A methionine on a helix, with a glutamate next door and a nonpolar stretch of a second helix alongside, marks this site on ribosomal RNA small subunit methyltransferase D from Wenzhouxiangellaceae. The binder is a 68-residue minibinder that lays three strands across those helices.

Target sequence: MTGKIRIIAGQWRGRKISVADRPGLRPTGDRARETLFNWIGPRIVGARVLDLFAGSGALGLEAASRGASRVVLVERDAAAVRALREGALTWPGAEAVNLVEADAPTWLMEQRDVFDLVLVDPPFESALLSVALAVLSDRPDCLSENALVYVESSPDQLPACWPNALDVFRQKRLGQAVLTLLKRTL

Starting binder: MIEIEVMVIAPPGQTDKEIRKEARKKGKKLAKKAKKLAKSSKAKVEYKAITMNGKIVAIYIKVTAPLN

A model of the two together, with the target as the first chain:
Amino acid sequence: MTGKIRIIAGQWRGRKISVADRPGLRPTGDRARETLFNWIGPRIVGARVLDLFAGSGALGLEAASRGASRVVLVERDAAAVRALREGALTWPGAEAVNLVEADAPTWLMEQRDVFDLVLVDPPFESALLSVALAVLSDRPDCLSENALVYVESSPDQLPACWPNALDVFRQKRLGQAVLTLLKRTL
Amino acid sequence: MIEIEVMVIAPPGQTDKEIRKEARKKGKKLAKKAKKLAKSSKAKVEYKAITMNGKIVAIYIKVTAPLN
């Protein structure tokens, strides 16, 4: 049995996304998504967005709804990919969304596109957060000059240090999650 | 050309030596697979350590074999 998450604003406001009931994953809350997109503000319009651990697609689909010009959703789970293909990817305007079935760190090492916003929301308690940040540090060419990187983590897994080219721009704790928005310093 | 890419992620507490050994074992298996898929006697295996704070957090493996 799955729950549903609602798109908050933009062209898909009020549309619902199915959320799979799965061990170790947590749905991004409405308050976290609202906080993030308030931080981003009008920069989302025309932005090239990467949702590196897409899951239900809640973050990336919200970005597309609010006017991102391109959103890449990376997800390794075939069932989650199928749910997105049969659901949100059929919506009018979904041509801006590109769905990739892949292992995120591996795919990130090989891809050559440049992004203005990278969303990093891996499962808590996994090594994927540190691996994703390390890959981004190795591939700064993935980030545009004014890029933002969003990280969602538990308080216990907050990184001791961030990649060299990224500084904390915004940070807030909401319950069991810490929301961190990083800004490129170069 | 057959190309296979894999990321071997270091579990918590695993030493750099242990993850390198695991990656080499995985690379050998992938080389055999790439040779069979390419029908080739040759495969190239490339390893790249991905580090954070001077410690390996993952090893990226790229295997290529020419088509025959």

All structures and binding changes here are computed, and none is confirmed by measurement. Each design mutates the best binder so far, which I call the template.

## Design 1: M52I and A58I

Binder M52, on strand 2, rests against target L133 and A134, while binder A58, on strand 3, meets target V131. With both mutations, the modelled complex seems far more loosely bound. The binder cannot be placed reliably, so there are no new contacts to read, and this pair alone cannot tell us which mutation is responsible.

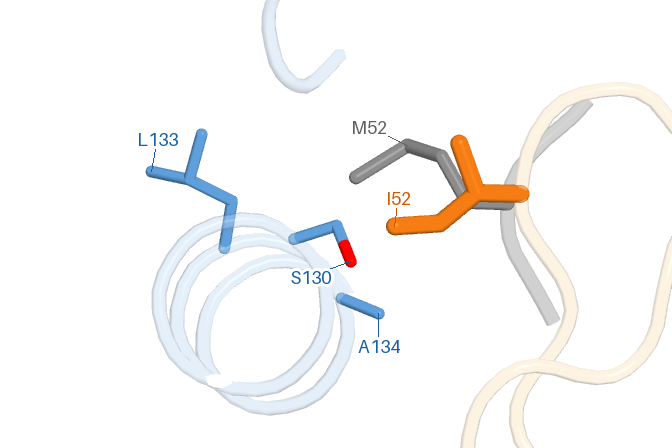
M52I, laid onto the template's pose near target S130, L133 and A134, with the old side chain gray, the new one orange and target residues blue. These views use one predicted model apiece and draw its polar contacts as dashes; the discussion ignores those that don't recur across predictions.

## Design 2: V6Y

Binder V6, on strand 1, only grazes target T106. V6Y is predicted to leave the binder about as sticky as before. Tyrosine also just brushes T106, so the extra bulk apparently finds nothing to grip. The template keeps valine.

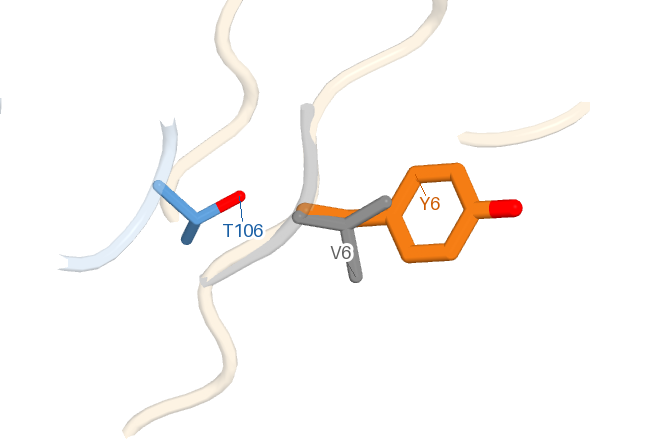
V6Y beside target T106.

## Design 3: A58M

This lengthens the small binder side chain facing target V131. The prediction is a much looser binder than the template. No dependable pose emerges, but a plausible explanation is that the strand lies too close to the helix to fit methionine, or the earlier isoleucine.

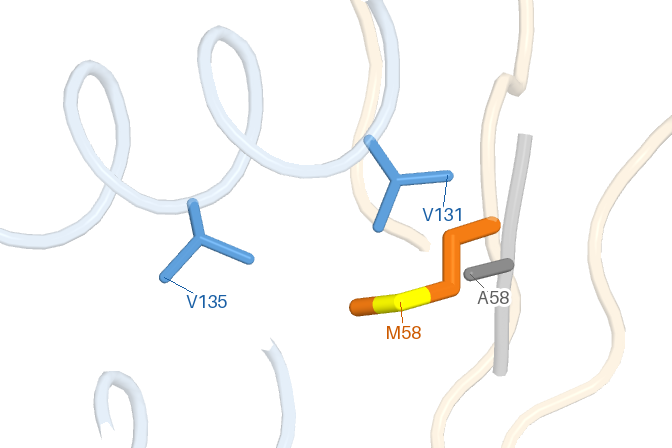
A58M with target V131 and V135.

## Design 4: M52V

Here the binder methionine covering target L133 and A134 changes alone. With M52V, the complex is predicted to be far more loosely bound, and its arrangement is uncertain. Valine and isoleucine both branch near the backbone, so both may lack the flexible reach this spot needs.

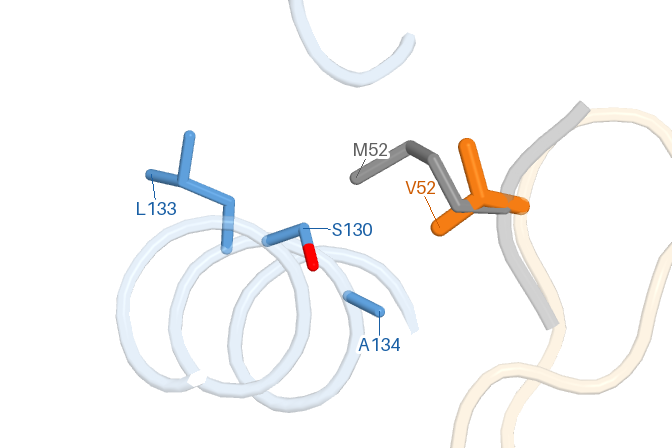
M52V with target S130, L133 and A134.

## Design 5: E5D and K48M

Binder E5, on strand 1, lies against the like-charged target E110. Binder K48, on strand 2, touches target M109 and forms a salt bridge with D138. Together the mutations render the binder less sticky in the prediction.

D5 keeps a negative charge near E110 but loses the packing, while M48 keeps the M109 contact but loses the bridge. Either loss could matter.

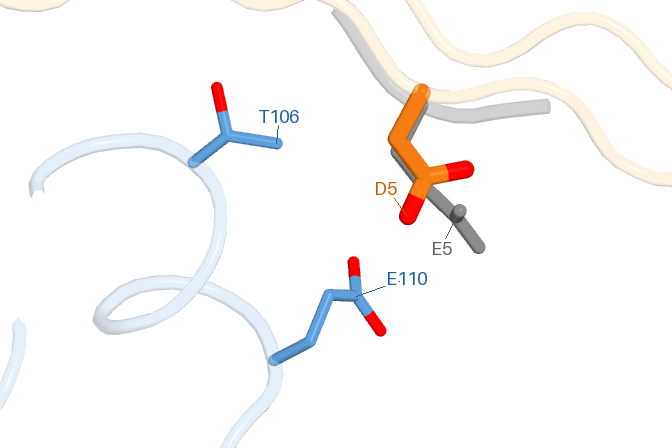
E5D with target T106 and E110.

## Design 6: E3S and P11A

Neither binder E3, on strand 1, nor P11, in a loop, holds a steady contact with the target. The mutant is predicted to bind more tightly than the template, and both mutations carry forward.

The new residues make no lasting contact either, although binder K62 now packs against its salt-bridge partner, target E110. The contacts do not clearly explain the gain, and neither mutation can take individual credit.

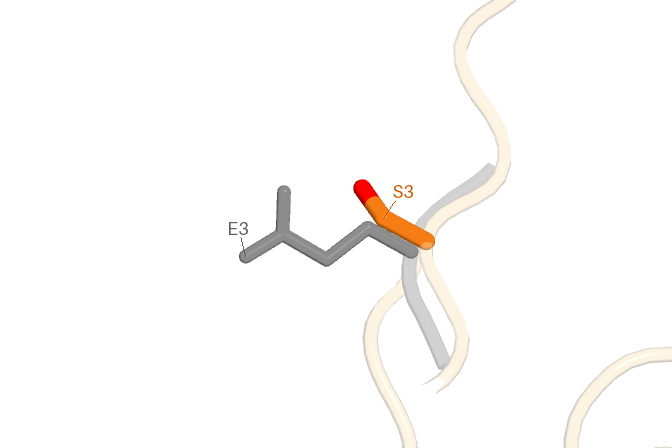
E3S, with no target residue near enough to draw.

## Design 7: Y60L

Binder Y60, on strand 3, lies against target M109 and E110 and hydrogen-bonds to E110. With Y60L, the computed complex seems much more loosely bound. There is no trustworthy pose to inspect, but leucine lacks both the broad ring and the hydroxyl, which probably matters here.

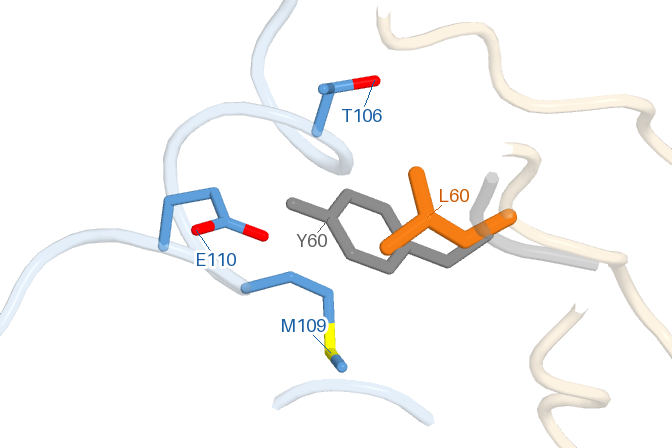
Y60L with target T106, M109 and E110.

## Design 8: E5A

This removes the binder carboxylate pressed against target E110. E5A is predicted to make the binder stickier, and it joins the template.

Alanine only skims target T106 and E110, and binder K62 loses its packing against E110. A gain despite less contact suggests that relief of charge repulsion is the cause, a relief that aspartate would not have offered.

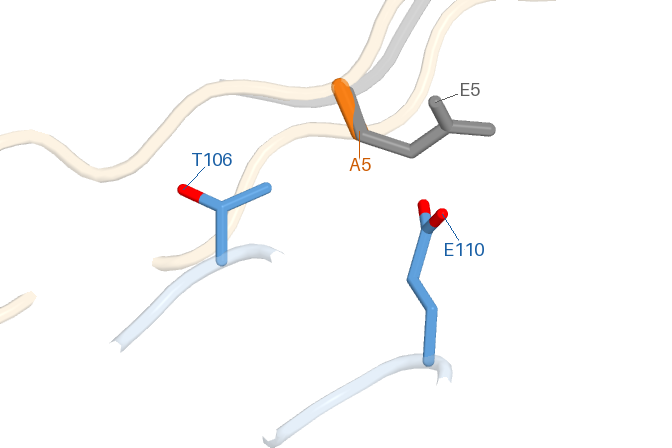
E5A with target T106 and E110.

## Design 9: I50L

Binder I50, on strand 2, touches target M109, A134 and V135, spanning both helices. The leucine version is predicted to be tighter than the template and replaces it.

L50 keeps M109 and trades A134 and V135 for target D138. Meanwhile, binder V57 picks up target S130, and binder K48 leaves M109. Moving the branch one carbon outward may let the sheet settle more comfortably while keeping this position nonpolar.

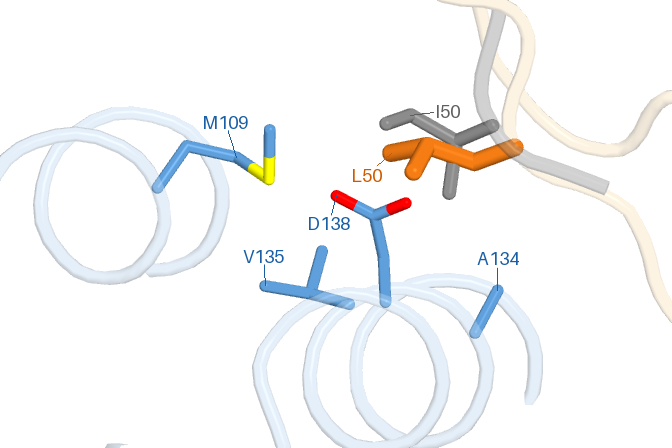
I50L with target M109, A134, V135 and D138.

## Design 10: V6E and L50R

Binder V6 hardly reaches target T106, whereas L50 sits against target M109 and D138. With these mutations, the modelled complex seems far more loosely bound.

E6 stays peripheral. R50 contacts target M109, V135 and D138 and forms a salt bridge with D138, but the bridges from binder K48 to D138 and binder K62 to E110 disappear. That exchange looks costly, though this design does not separate it from V6E.

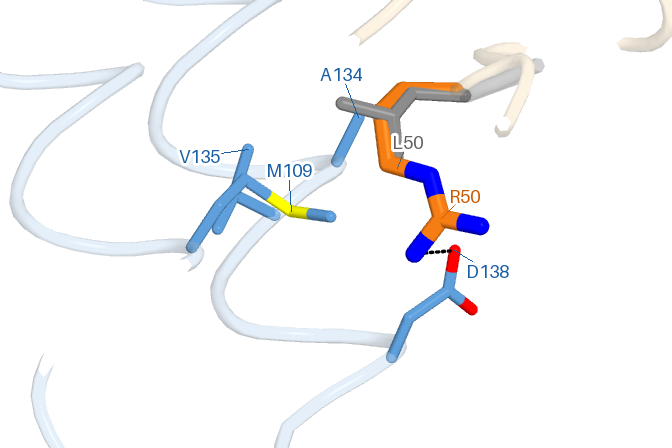
L50R with target M109, A134, V135 and D138.

## Design 11: L50Y

An aromatic ring replaces the binder leucine touching target M109 and D138. L50Y is expected to make the binder far less sticky.

Tyrosine reaches target M109, A134, V135 and D138 and hydrogen-bonds to D138, yet binder M52 loses target L133. The ring may prop the strand away from the helix, so that its own contacts come at a neighbour's expense.

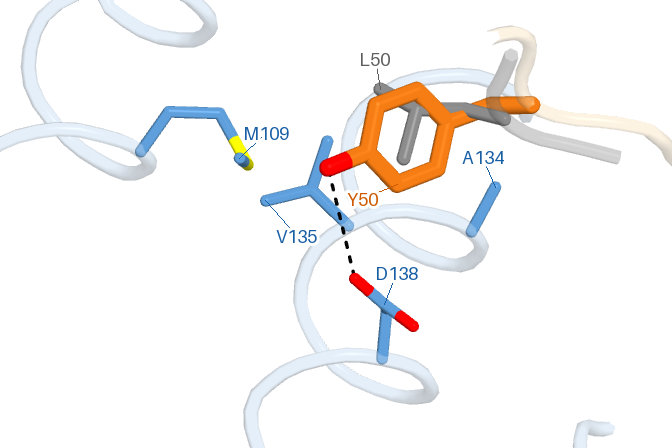
L50Y with target M109, A134, V135 and D138.

## Design 12: Y60I

This replaces the binder tyrosine that covers target M109 and hydrogen-bonds to E110. Predicted binding is much looser than the template's.

I60 retains only M109. Binder K62 also loses its bridge to E110, and binder L50 shifts from target M109 to V135. As with leucine, a purely aliphatic side chain seems unable to hold the E110 side of the site.

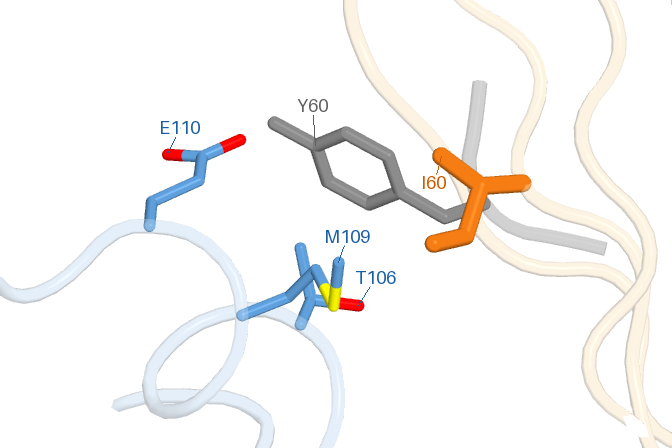
Y60I with target T106, M109 and E110.

## Design 13: G13N

Binder G13 sits in a loop with no persistent target contact. With G13N, the computed complex seems about as tightly bound. Asparagine does not engage the target either, which probably explains the indifference, and glycine stays.

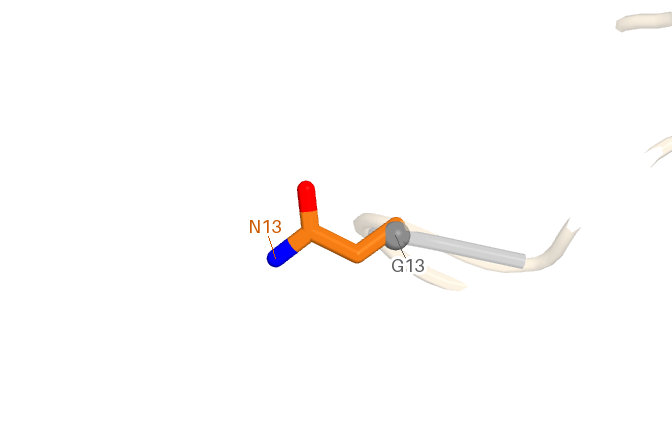
G13N, with no target residue near enough to draw.

## Design 14: A5G

In the current template, binder A5 rests against target E110. Removing its methyl group leaves predicted stickiness about the same, so alanine stays.

Glycine grazes target T106 and E110, binder L50 gains target V135, and binder K62 loses its bridge to E110. The tie supports the idea that shedding the negative charge matters more than packing at position 5.

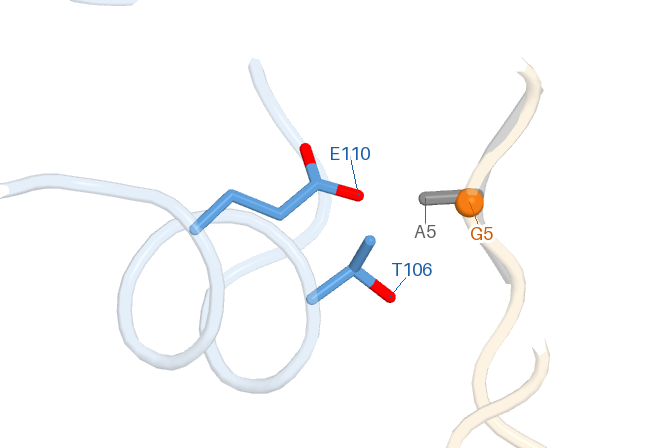
A5G with target T106 and E110.

## Design 15: L50R

Arginine now replaces the binder leucine beside target M109 and D138 with no accompanying mutation. The binder is predicted to be far looser than the template.

R50 again touches M109, V135 and D138 and bridges to D138. Binder K48 and K62 again lose their bridges, although K48 regains M109. L50R is therefore enough for a large loss without V6E, perhaps because it competes with K48 and puts a bulky, charged group on a largely nonpolar patch.

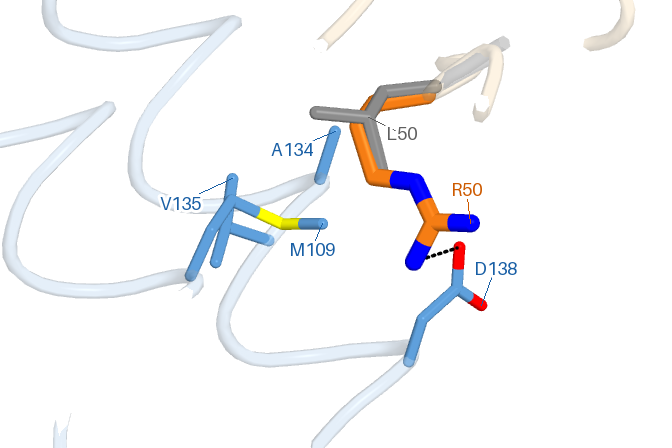
L50R with target M109, A134, V135 and D138.

## Design 16: M7V and Y60K

Binder M7, on strand 1, lies against target P105 and makes a backbone hydrogen bond to T106. Binder Y60 engages target M109 and E110. With both mutated, the modelled complex seems much more loosely bound.

V7 touches P105 and M109 but loses the hydrogen bond. K60 keeps M109 and abandons E110 for a salt bridge with target D138, while binder L50 gains target V135. The other Y60 replacements make the missing tyrosine a reasonable suspect, but M7V may contribute.

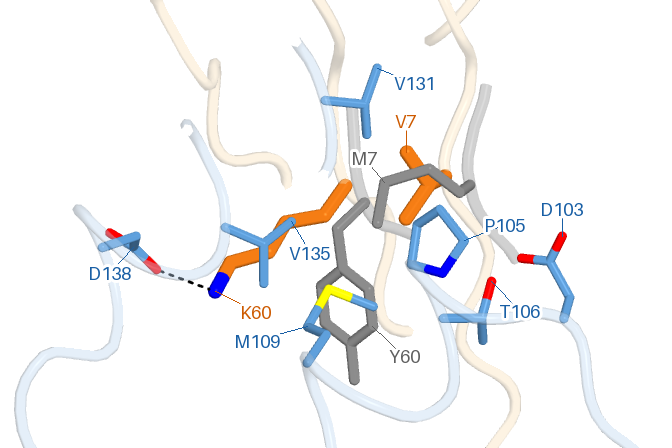
M7V and Y60K with target D103, P105, T106, M109, V131, V135 and D138.

## Design 17: L37K

Binder L37 is on the helix and has no regular contact with the target. L37K is predicted to render the binder neither noticeably more nor less sticky. Lysine also stays out of the interface, the likely reason for the tie, and the template keeps leucine.

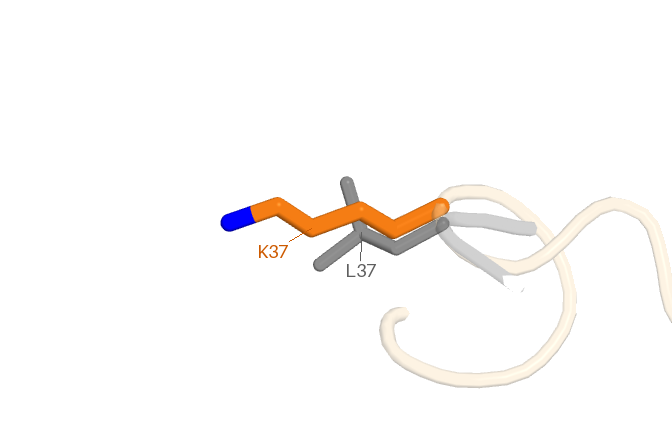
L37K, with no target residue near enough to draw.

## The resulting binder

The best binder is design 9, which carries E3S, E5A, P11A and I50L. It is predicted to bind far better than the start, and its interface is modelled with confidence.

Final sequence: MISIAVMVIAAPGQTDKEIRKEARKKGKKLAKKAKKLAKSSKAKVEYKALTMNGKIVAIYIKVTAPLN

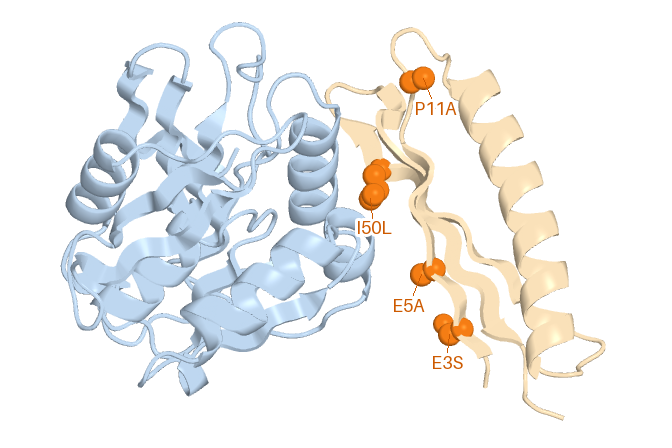
The whole final complex, with the target pale blue, the binder pale orange and the side chains that differ from the start as orange spheres.

## What this target wants

The predictions favor a closely fitted nonpolar centre. That means leucine at binder position 50 against target M109 and D138, methionine at 52 over L133 and A134, and a small alanine at 58 against V131. At 60 they favor tyrosine, which both covers target M109 and hydrogen-bonds to E110.

Around that centre, the best model has binder M7 against target P105 and T106, binder I9 and V57 against V131, and binder K48 and K62 paired with D138 and E110 respectively. None of these is mutated alone, so their individual worth is less certain. Position 5 does best small and uncharged, while the single changes at 6, 13 and 37 make little predicted difference.

The predictions argue against an acid at 5, shorter branched residues at 52, extra bulk at 58, aliphatic replacements at 60, and arginine or tyrosine at 50, even when those offer target D138 a new salt bridge or hydrogen bond.